# Antibody substitutions against UPF0122 protein GX760_00130

The target is UPF0122 protein GX760_00130 from Erysipelothrix sp.

Target sequence: MLQNNTYFNNLLAWYGTLLTDKQAEIMQSYYEDDLSISEIADNNGVSRAAVHDTLKRAQDILEHYENTLKMVSKFEQRQKYYSKLMDLDIIEVSDIVKRLEEIE

Starting antibody Fv, numbered sequentially along each chain: VH: QVQLLESGGGLVQPGGSLRLSCAASGFTFSKAIMSWVRQAPGKGLEWVSGIAPDGSNTYYADSVKGRFTISRDNSKNTLYLQMNSLRAEDTAVYYCARKRGYGRPDSPLKYWGQGTLVTVSS VL: QSVLTQPPSASGTPGQRVTISCSGSSSNIGSSHVSWYQQLPGTAPKLLIYKNSIRLSGVPDRFSGSKSGTSASLAISGLQSEDEADYYCSAVDSSTGRHVFGGGTKLTVL

Computed backbone of the complex, before any changes:
């Protein structure tokens, strides 16, 4: 079962540089560091409502990019094919897969 | 959950070679900056080496430059440290570490493995 | 030789407040965020504080960090016996991109 923390941390890995520094920090605090909205508000000197609004905006941005570009879903699909190619146990094929991984 | 597991430590003679591995899980390994940090017995922490997510850039402490090579295999979610021309002062516990977040070079080292001991002795 | 300077030891009795200093330069503490690590005997370091003063989840609020100029400080109020550990400050050197550590402070709870 996909958990929200895993899902949004994955989106952050792929699209996090498209967020503002503030959005990325608050998203990381919530999804990676497991801080509560109250703790994030205290740490950043802002209201709980401001933290909630920032999380919502950042989530919407990340989901919009994934819905449009599908880089995460396509990467996961490519990994399945790379795994099948690696299972052929042919050195030249394995070398090419490693080069493809470097482009990713 | 993020897990980092080092292996490959052991006893080696001066001038010898050893390769450390770090198996990673619970995160998108191919997007993470990875590092090696070591700690000599009774001493402090020393950053040893770092590597960009795609392997394109590698960084070394002056104490190991030219002797150690960091690498990664993103298809196996594994980080490596090839250690050549080993010296007694390389004796340490070697930790695999990952920064908080992805792709931000100023982030702290949040995730640490349990370490693997390398002893360089005749 | 550590890049960041910490006192090699510190001590206090239960309930006291202790501080551990960390001194660096303009290329590290002066230009980047400070982190603090706790290391219990026989274990890996554990990130305690990042971005100068932000505690990770589960870190008691009696731990606090601050930064001024090229120096940083970790304060532990209400000292408890389980706080006995080694403490390291760390920063990233902006000129090299390398992590740098203090030499560590062994905290003893008397």
């Amino acid at each position: 079962m996909l958990q929200n923390n895993t899902y949004f941390n994955n989106l952050l890995a792929w699209y996090g540089t498209l967020l503002t520094d503030k959005q990325a920090e608050i998203m990381q605090s919530y999804y990676e560091d497991d801080l509560s909205i109250s703790e994030i508000a205290d740490n950043n000197g802002v209201s709980r409502a401001a933290v909630h609004d920032t999380l919502k905006r950042a989530q919407d941005i990340l989901e919009h990019y994934e819905n449009t570009l599908k880089m995460v879903s396509k990467f996961e699909q490519r990994q399945k094919y790379y795994s099948k190619l690696m299972d052929l146990d042919i050195i030249e094929v394995s070398d090419i897969v490693k080069r493809l991984e470097e482009i990713e | 959950q993020v897990q980092l597991l080092e292996s490959g430590g052991g006893l080696v003679q001066p001038g010898g070679s050893l390769r450390l591995s770090c198996a990673a899980s619970g995160f998108t390994f191919s997007k993470a900056i990875m590092s090696w940090v070591r700690q000599a017995p009774g001493k402090g922490l020393e950053w040893v080496s770092g590597i960009a997510p795609d392997g394109s850039n590698t960084y070394y402490a002056d104490s190991v430059k030219g002797r150690f090579t960091i690498s990664r295999d993103n298809s196996k979610n594994t980080l490596y440290l090839q250690m050549n021309s080993l010296r007694a002062e390389d004796t340490a516990v070697y930790y695999c570490a990952r920064k908080r977040g992805y792709g931000r070079p100023d982030s702290p080292l949040k995730y640490w493995g349990q370490g693997t001991l390398v002893t360089v002795s005749s | 030789q550590s890049v960041l300077t910490q006192p090699p030891s510190a001590s206090g009795t239960p309930g006291q407040r202790v501080t551990i200093s960390c001194s660096g330069s303009s290329s590290n503490i002066g230009s980047s965020h400070v982190s603090w690590y706790q290391q219990l005997p026989g274990t890996a370091p554990k990130l305690l504080i990042y971005k100068n003063s932000i505690r990770l989840s589960g870190v008691p609020d009696r731990f606090s960090g601050s930064k001024s100029g090229t120096s940083a400080s970790l304060a532990i109020s209400g000292l408890q016996s389980e706080d006995e550990a080694d403490y390291y400050c760390s920063a990233v050197d902006s000129s090299t991109g390398r992590h740098v550590f203090g030499g560590g402070t062994k905290l003893t709870v008397l």

Every structure and outcome here comes from computer prediction, not from measurement.

## Round 1: What does VH G101→N do in CDR-H3?

Result: The variant ranks lower than the starting design, which remains the baseline. The backbone of VH G101 hydrogen-bonds to target E32. Asparagine gives up that bond for one to target Q28, and new bonds from VH R100 and R104 do not compensate. The loop may need glycine's small size or flexibility to reach E32.

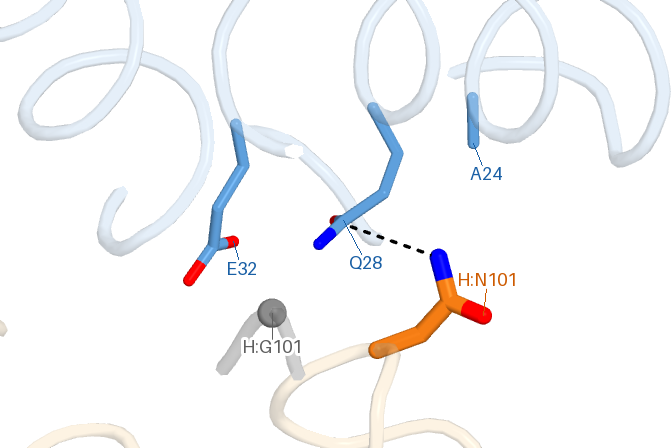
VH G101→N near target A24, Q28 and E32, with the old side chain gray, the new one orange and target residues blue. Dashes in these pictures mark polar contacts in a single prediction; some don't hold up in repeat predictions, and the text doesn't count them.

## Round 2: How does VH S30→I fare in CDR-H1?

Result: It ranks higher and becomes the baseline. Serine only grazes target F75, whereas isoleucine rests against target W14, F75 and E104. A larger, nonpolar side chain probably covers this partly aromatic surface better.

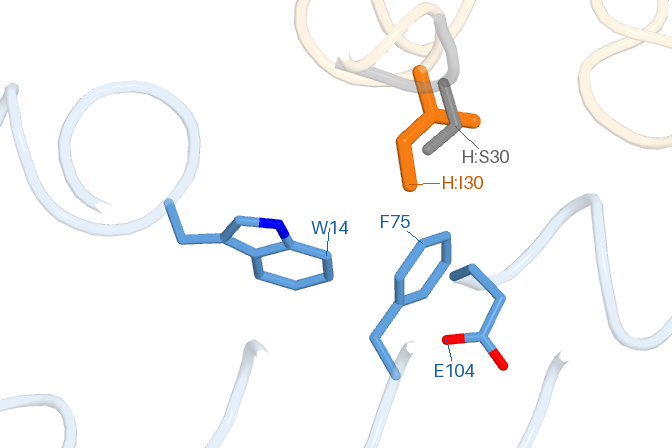
VH S30→I with target W14, F75 and E104.

## Round 3: Does VH P53→D in CDR-H2 make a difference?

Result: The ranking stays about level, and proline is kept. Neither residue makes lasting contact with the target, so the added negative charge appears to have nothing to act on.

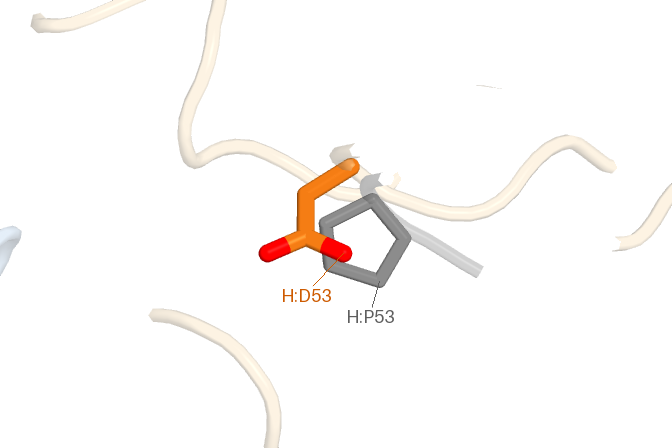
VH P53→D, with no target residue close enough to draw.

## Round 4: What follows from VH Y102→I in CDR-H3?

Result: This design ranks about the same, so the baseline keeps tyrosine. VH Y102 lies against target A13. Isoleucine instead meets target G16 and T17, and its backbone hydrogen-bonds to target Q28. The new contacts seem to be an even trade for the old.

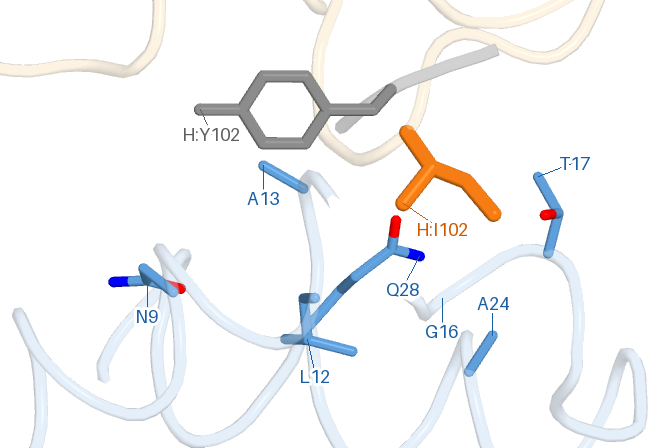
VH Y102→I among target residues including A13, G16, T17 and Q28.

## Round 5: What is the effect of VH Y111→A in CDR-H3?

Result: The substitution ranks lower and is dropped. VH Y111 both leans on target E32 and hydrogen-bonds to it. Alanine is too short for either job and keeps no consistent contact, which likely accounts for the decline.

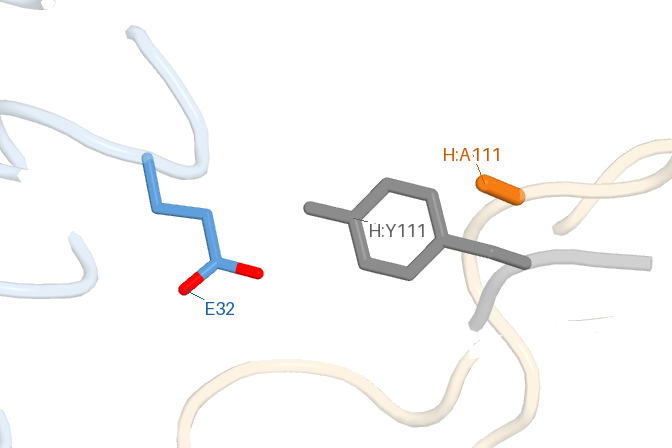
VH Y111→A beside target E32.

## Round 6: How does VH R98→H + VH R100→E fare in CDR-H3?

Result: The pair ranks far lower, and the baseline stands. VH R98 forms a salt bridge with target E32, and VH R100 does so with target E25 and D33. The variant cannot be placed on the target with confidence, so its contacts are unknown. Histidine is mostly neutral and glutamate is negative, a plausible mismatch for this acidic patch, but their effects cannot be separated.

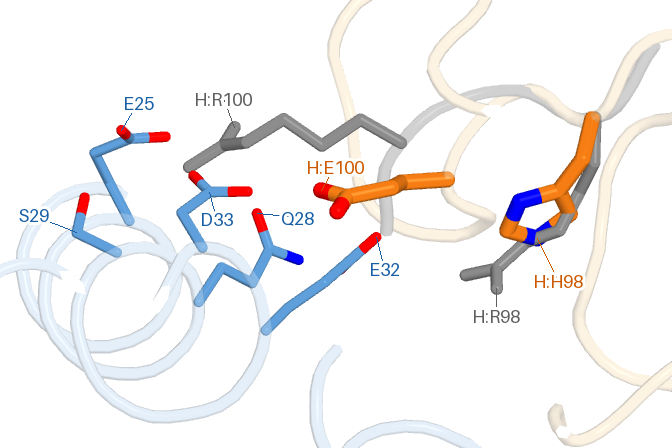
VH R98→H + VH R100→E laid onto the earlier design's pose, with target E25, Q28, S29, E32 and D33.

## Round 7: What does VH Y111→R do?

Result: Arginine ranks far lower, and tyrosine stays. Although it could in principle pair with target E32, it makes no stable contact, and tyrosine's hydrogen bond and packing are gone. Opposite charge is evidently not enough without suitable geometry. The contacts do not explain why this costs more than alanine.

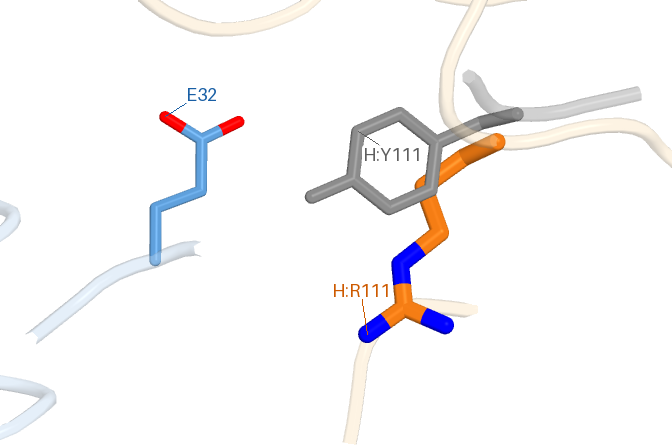
VH Y111→R beside target E32.

## Round 8: What happens with VH R98→Y + VL L56→I?

Result: The design ranks far lower and is set aside. In the baseline, VH R98 pairs with target E32, while VL L56 in CDR-L2 just brushes target L35. The variant's binding position is too uncertain to read. Removing the arginine's charge is the likelier cause, since round 6 also replaces it, but neither round tests it alone.

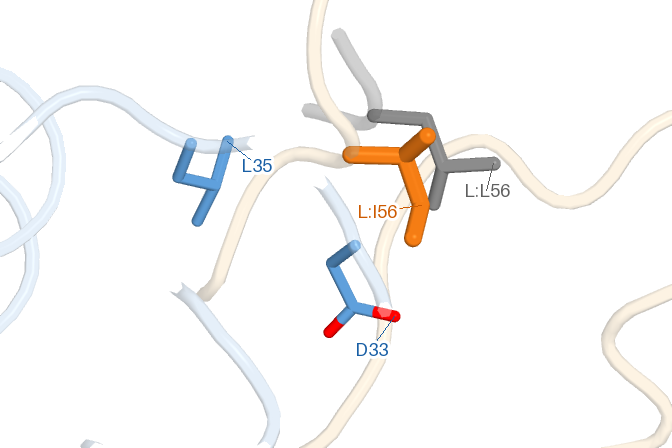
VL L56→I, one of the two substitutions, near target D33 and L35.

## Round 9: What happens with VH T28→I + VL L56→K?

Result: Together they rank higher, and both join VH I30 in the baseline. In CDR-H1, VH T28 hydrogen-bonds to target N10 and touches target A13. Isoleucine loses the bond but nestles against N10, A13 and target F75, while VH I30 loses contact with target W14. VL K56 has no steady partner in place of leucine's faint contact with target L35. Broader nonpolar packing may explain the gain, though neither substitution can be credited individually.

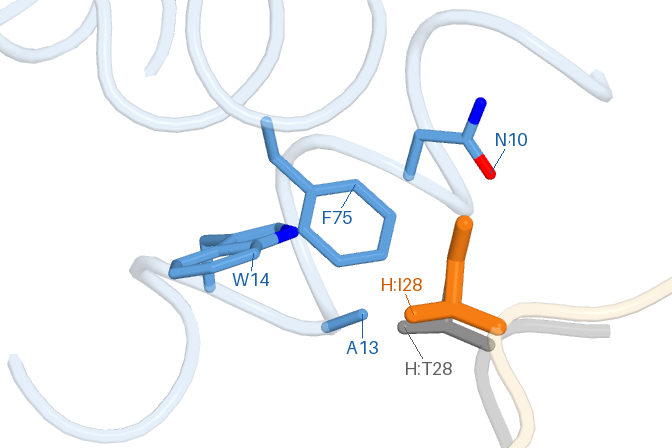
VH T28→I with target N10, A13, W14 and F75.

## Round 10: Does VH D106→N in CDR-H3 make a difference?

Result: The variant ranks higher and is carried forward. Neither aspartate nor asparagine touches the target consistently. Elsewhere, VH R100 goes from hydrogen-bonding to target Q28 to lying against it, and VH R104 loses its salt bridge with target D21. These shifts do not explain the gain. Removing a negative charge from a loop facing an acidic surface might help, as might a change in loop shape.

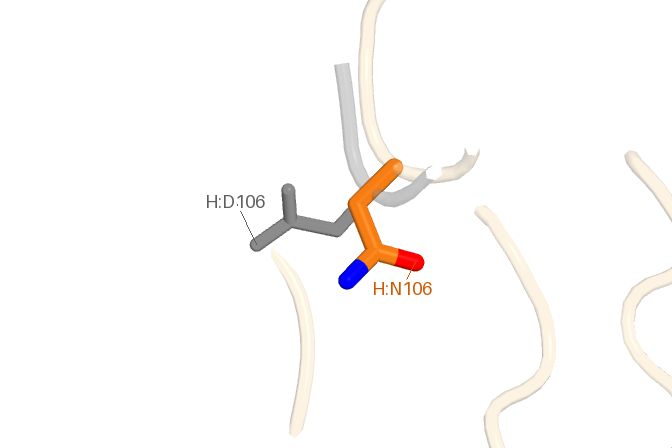
VH D106→N, with no target residue close enough to draw.

## Round 11: How does VH Y102→R fare?

Result: It ranks far lower than the baseline, which keeps tyrosine. Arginine still touches target A13, hydrogen-bonds to its backbone and reaches target T17. The VH R100 bond to target Q28 and the VH R104 bridge to target D21 also return. Added contacts thus need not improve a design. A charged group may be poorly suited to this uncharged spot.

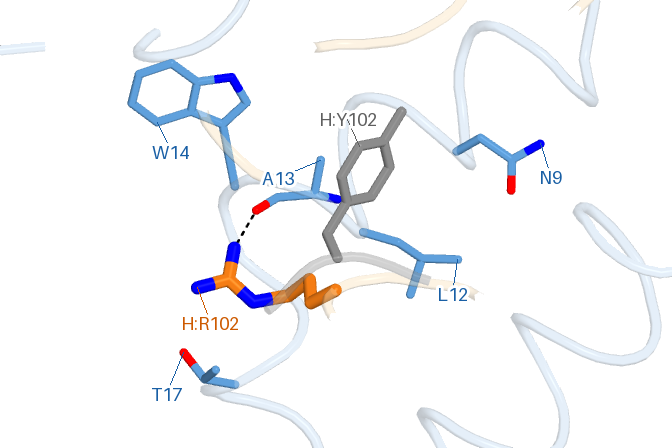
VH Y102→R among target residues including A13, W14 and T17.

## Round 12: What follows from VH G101→D + VH Y111→F?

Result: The combination ranks far lower, and neither change is kept. VH D101 loses glycine's backbone bond to target E32, sits against target Q28 and brings its negative charge near target E25. VH F111 still leans on E32 but has no hydroxyl to bond with it. VH R100 and R104 gain hydrogen bonds, while VH I28 leaves target F75 and VL S57 leaves target D34. Charge repulsion and the lost bonds to E32 could both contribute, in unknown shares.

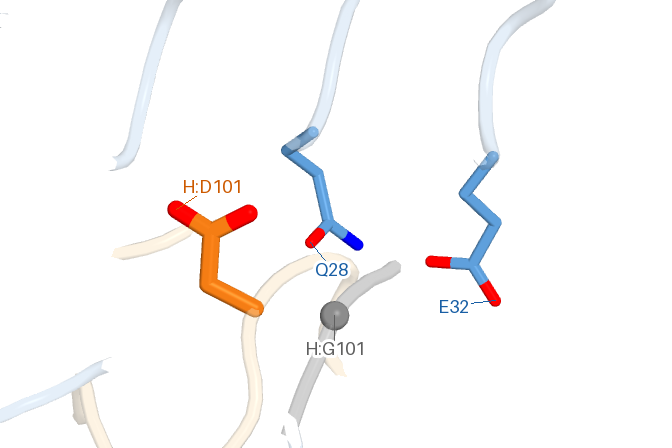
VH G101→D, one of the two substitutions, near target Q28 and E32.

## Round 13: What is the effect of VH Y102→A?

Result: Alanine ranks far lower and is not adopted. Like tyrosine, it touches target A13. As in round 11, VH R100 regains its bond to target Q28 and VH R104 its bridge to target D21. The large ring may fill space or support the loop in a way that a methyl group cannot.

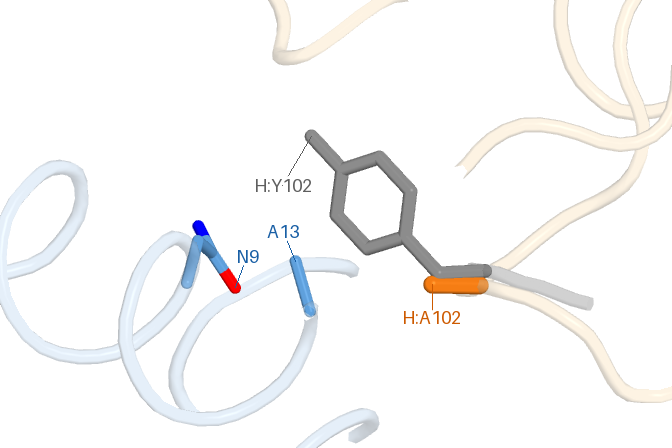
VH Y102→A near target N9 and A13.

## Round 14: What does VH I30→P do?

Result: Proline ranks lower, so isoleucine remains. The contacts of VH I30 with target F75 and E104 disappear, and nothing replaces them. Together with round 2, this suggests that the position needs a nonpolar side chain with enough reach. Proline may also constrain the backbone of CDR-H1.

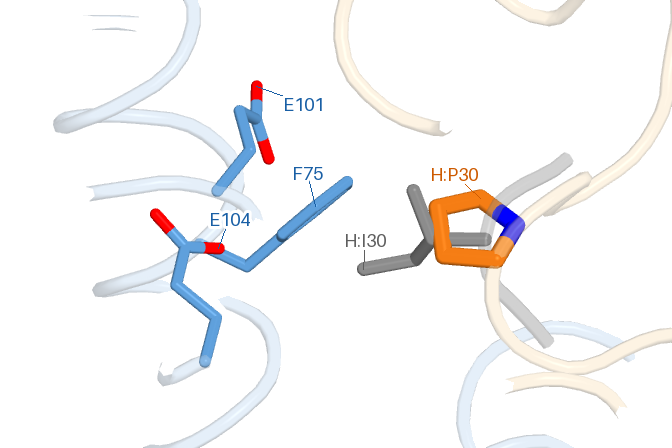
VH I30→P with target F75, E101 and E104.

## Round 15: Does VL K51→R in CDR-L2 make a difference?

Result: The ranking is essentially unchanged, and lysine stays in the baseline. Both residues lie against target E25 and form a salt bridge with it, so either positive side chain seems to serve. Elsewhere, VH R104 gains a bond to the backbone of target G16, and VL S57 loses one to that of target D34.

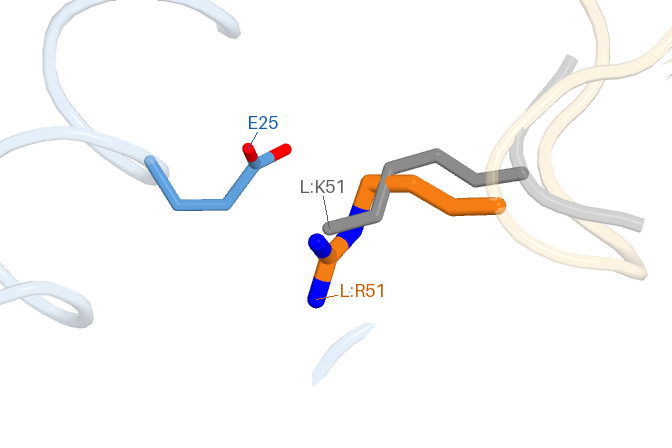
VL K51→R beside target E25.

## Round 16: How does VH Y102→L fare?

Result: Leucine ranks far lower, leaving the baseline as it is. It touches target A13 just as tyrosine does, so the contacts do not explain the drop. Nonpolar bulk alone appears insufficient. Isoleucine holds level in round 4, but it finds different contacts and is tested on an earlier baseline.

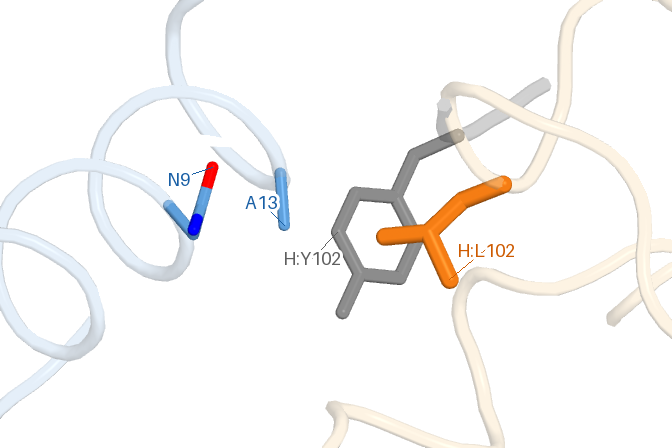
VH Y102→L near target N9 and A13.

## Which design is best, and what does this target want?

The best design is the baseline from round 10, carrying VH T28→I + VH S30→I + VH D106→N + VL L56→K. It ranks far higher than the start, and its interface is predicted with confidence.

Final sequence: VH: QVQLLESGGGLVQPGGSLRLSCAASGFIFIKAIMSWVRQAPGKGLEWVSGIAPDGSNTYYADSVKGRFTISRDNSKNTLYLQMNSLRAEDTAVYYCARKRGYGRPNSPLKYWGQGTLVTVSS VL: QSVLTQPPSASGTPGQRVTISCSGSSSNIGSSHVSWYQQLPGTAPKLLIYKNSIRKSGVPDRFSGSKSGTSASLAISGLQSEDEADYYCSAVDSSTGRHVFGGGTKLTVL

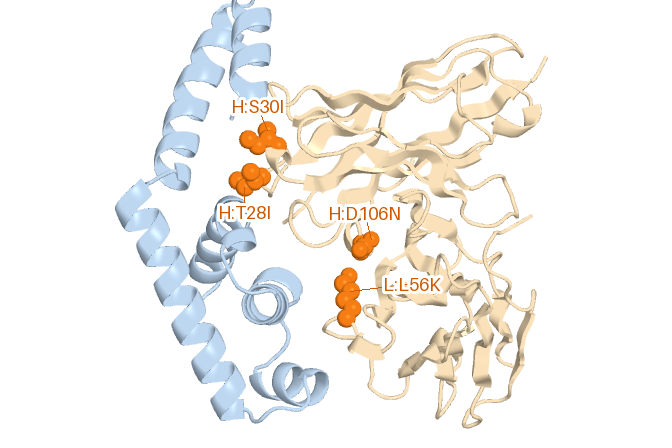
The final complex, with the target pale blue, the binder pale orange and side chains that differ from the start as orange spheres.

The predictions favor positive charge facing the target's acidic residues: VH R98 at E32, VH R100 at E25 and D33, VH K110 at D33, and lysine or arginine at VL 51 facing E25. They also favor precise hydrogen bonds, with the VH G101 backbone and VH Y111 both reaching target E32. VL Y50 and S57 add bonds to target D33 and D34, though neither position is varied.

On the target surface around A13, W14 and F75, the predictions favor nonpolar packing from CDR-H1. Isoleucine at VH 30 helps on its own, while isoleucine at VH 28 is supported only together with VL K56. Tyrosine is the safest choice at VH 102, and neutral asparagine is preferred to aspartate at VH 106, despite making no steady contact.

The changes to avoid, by these predictions, are removing the arginines that face the acidic patch, adding negative charge beside it, and replacing VH G101 or Y111. Proline at VH 30 and arginine, alanine or leucine at VH 102 are also disfavored.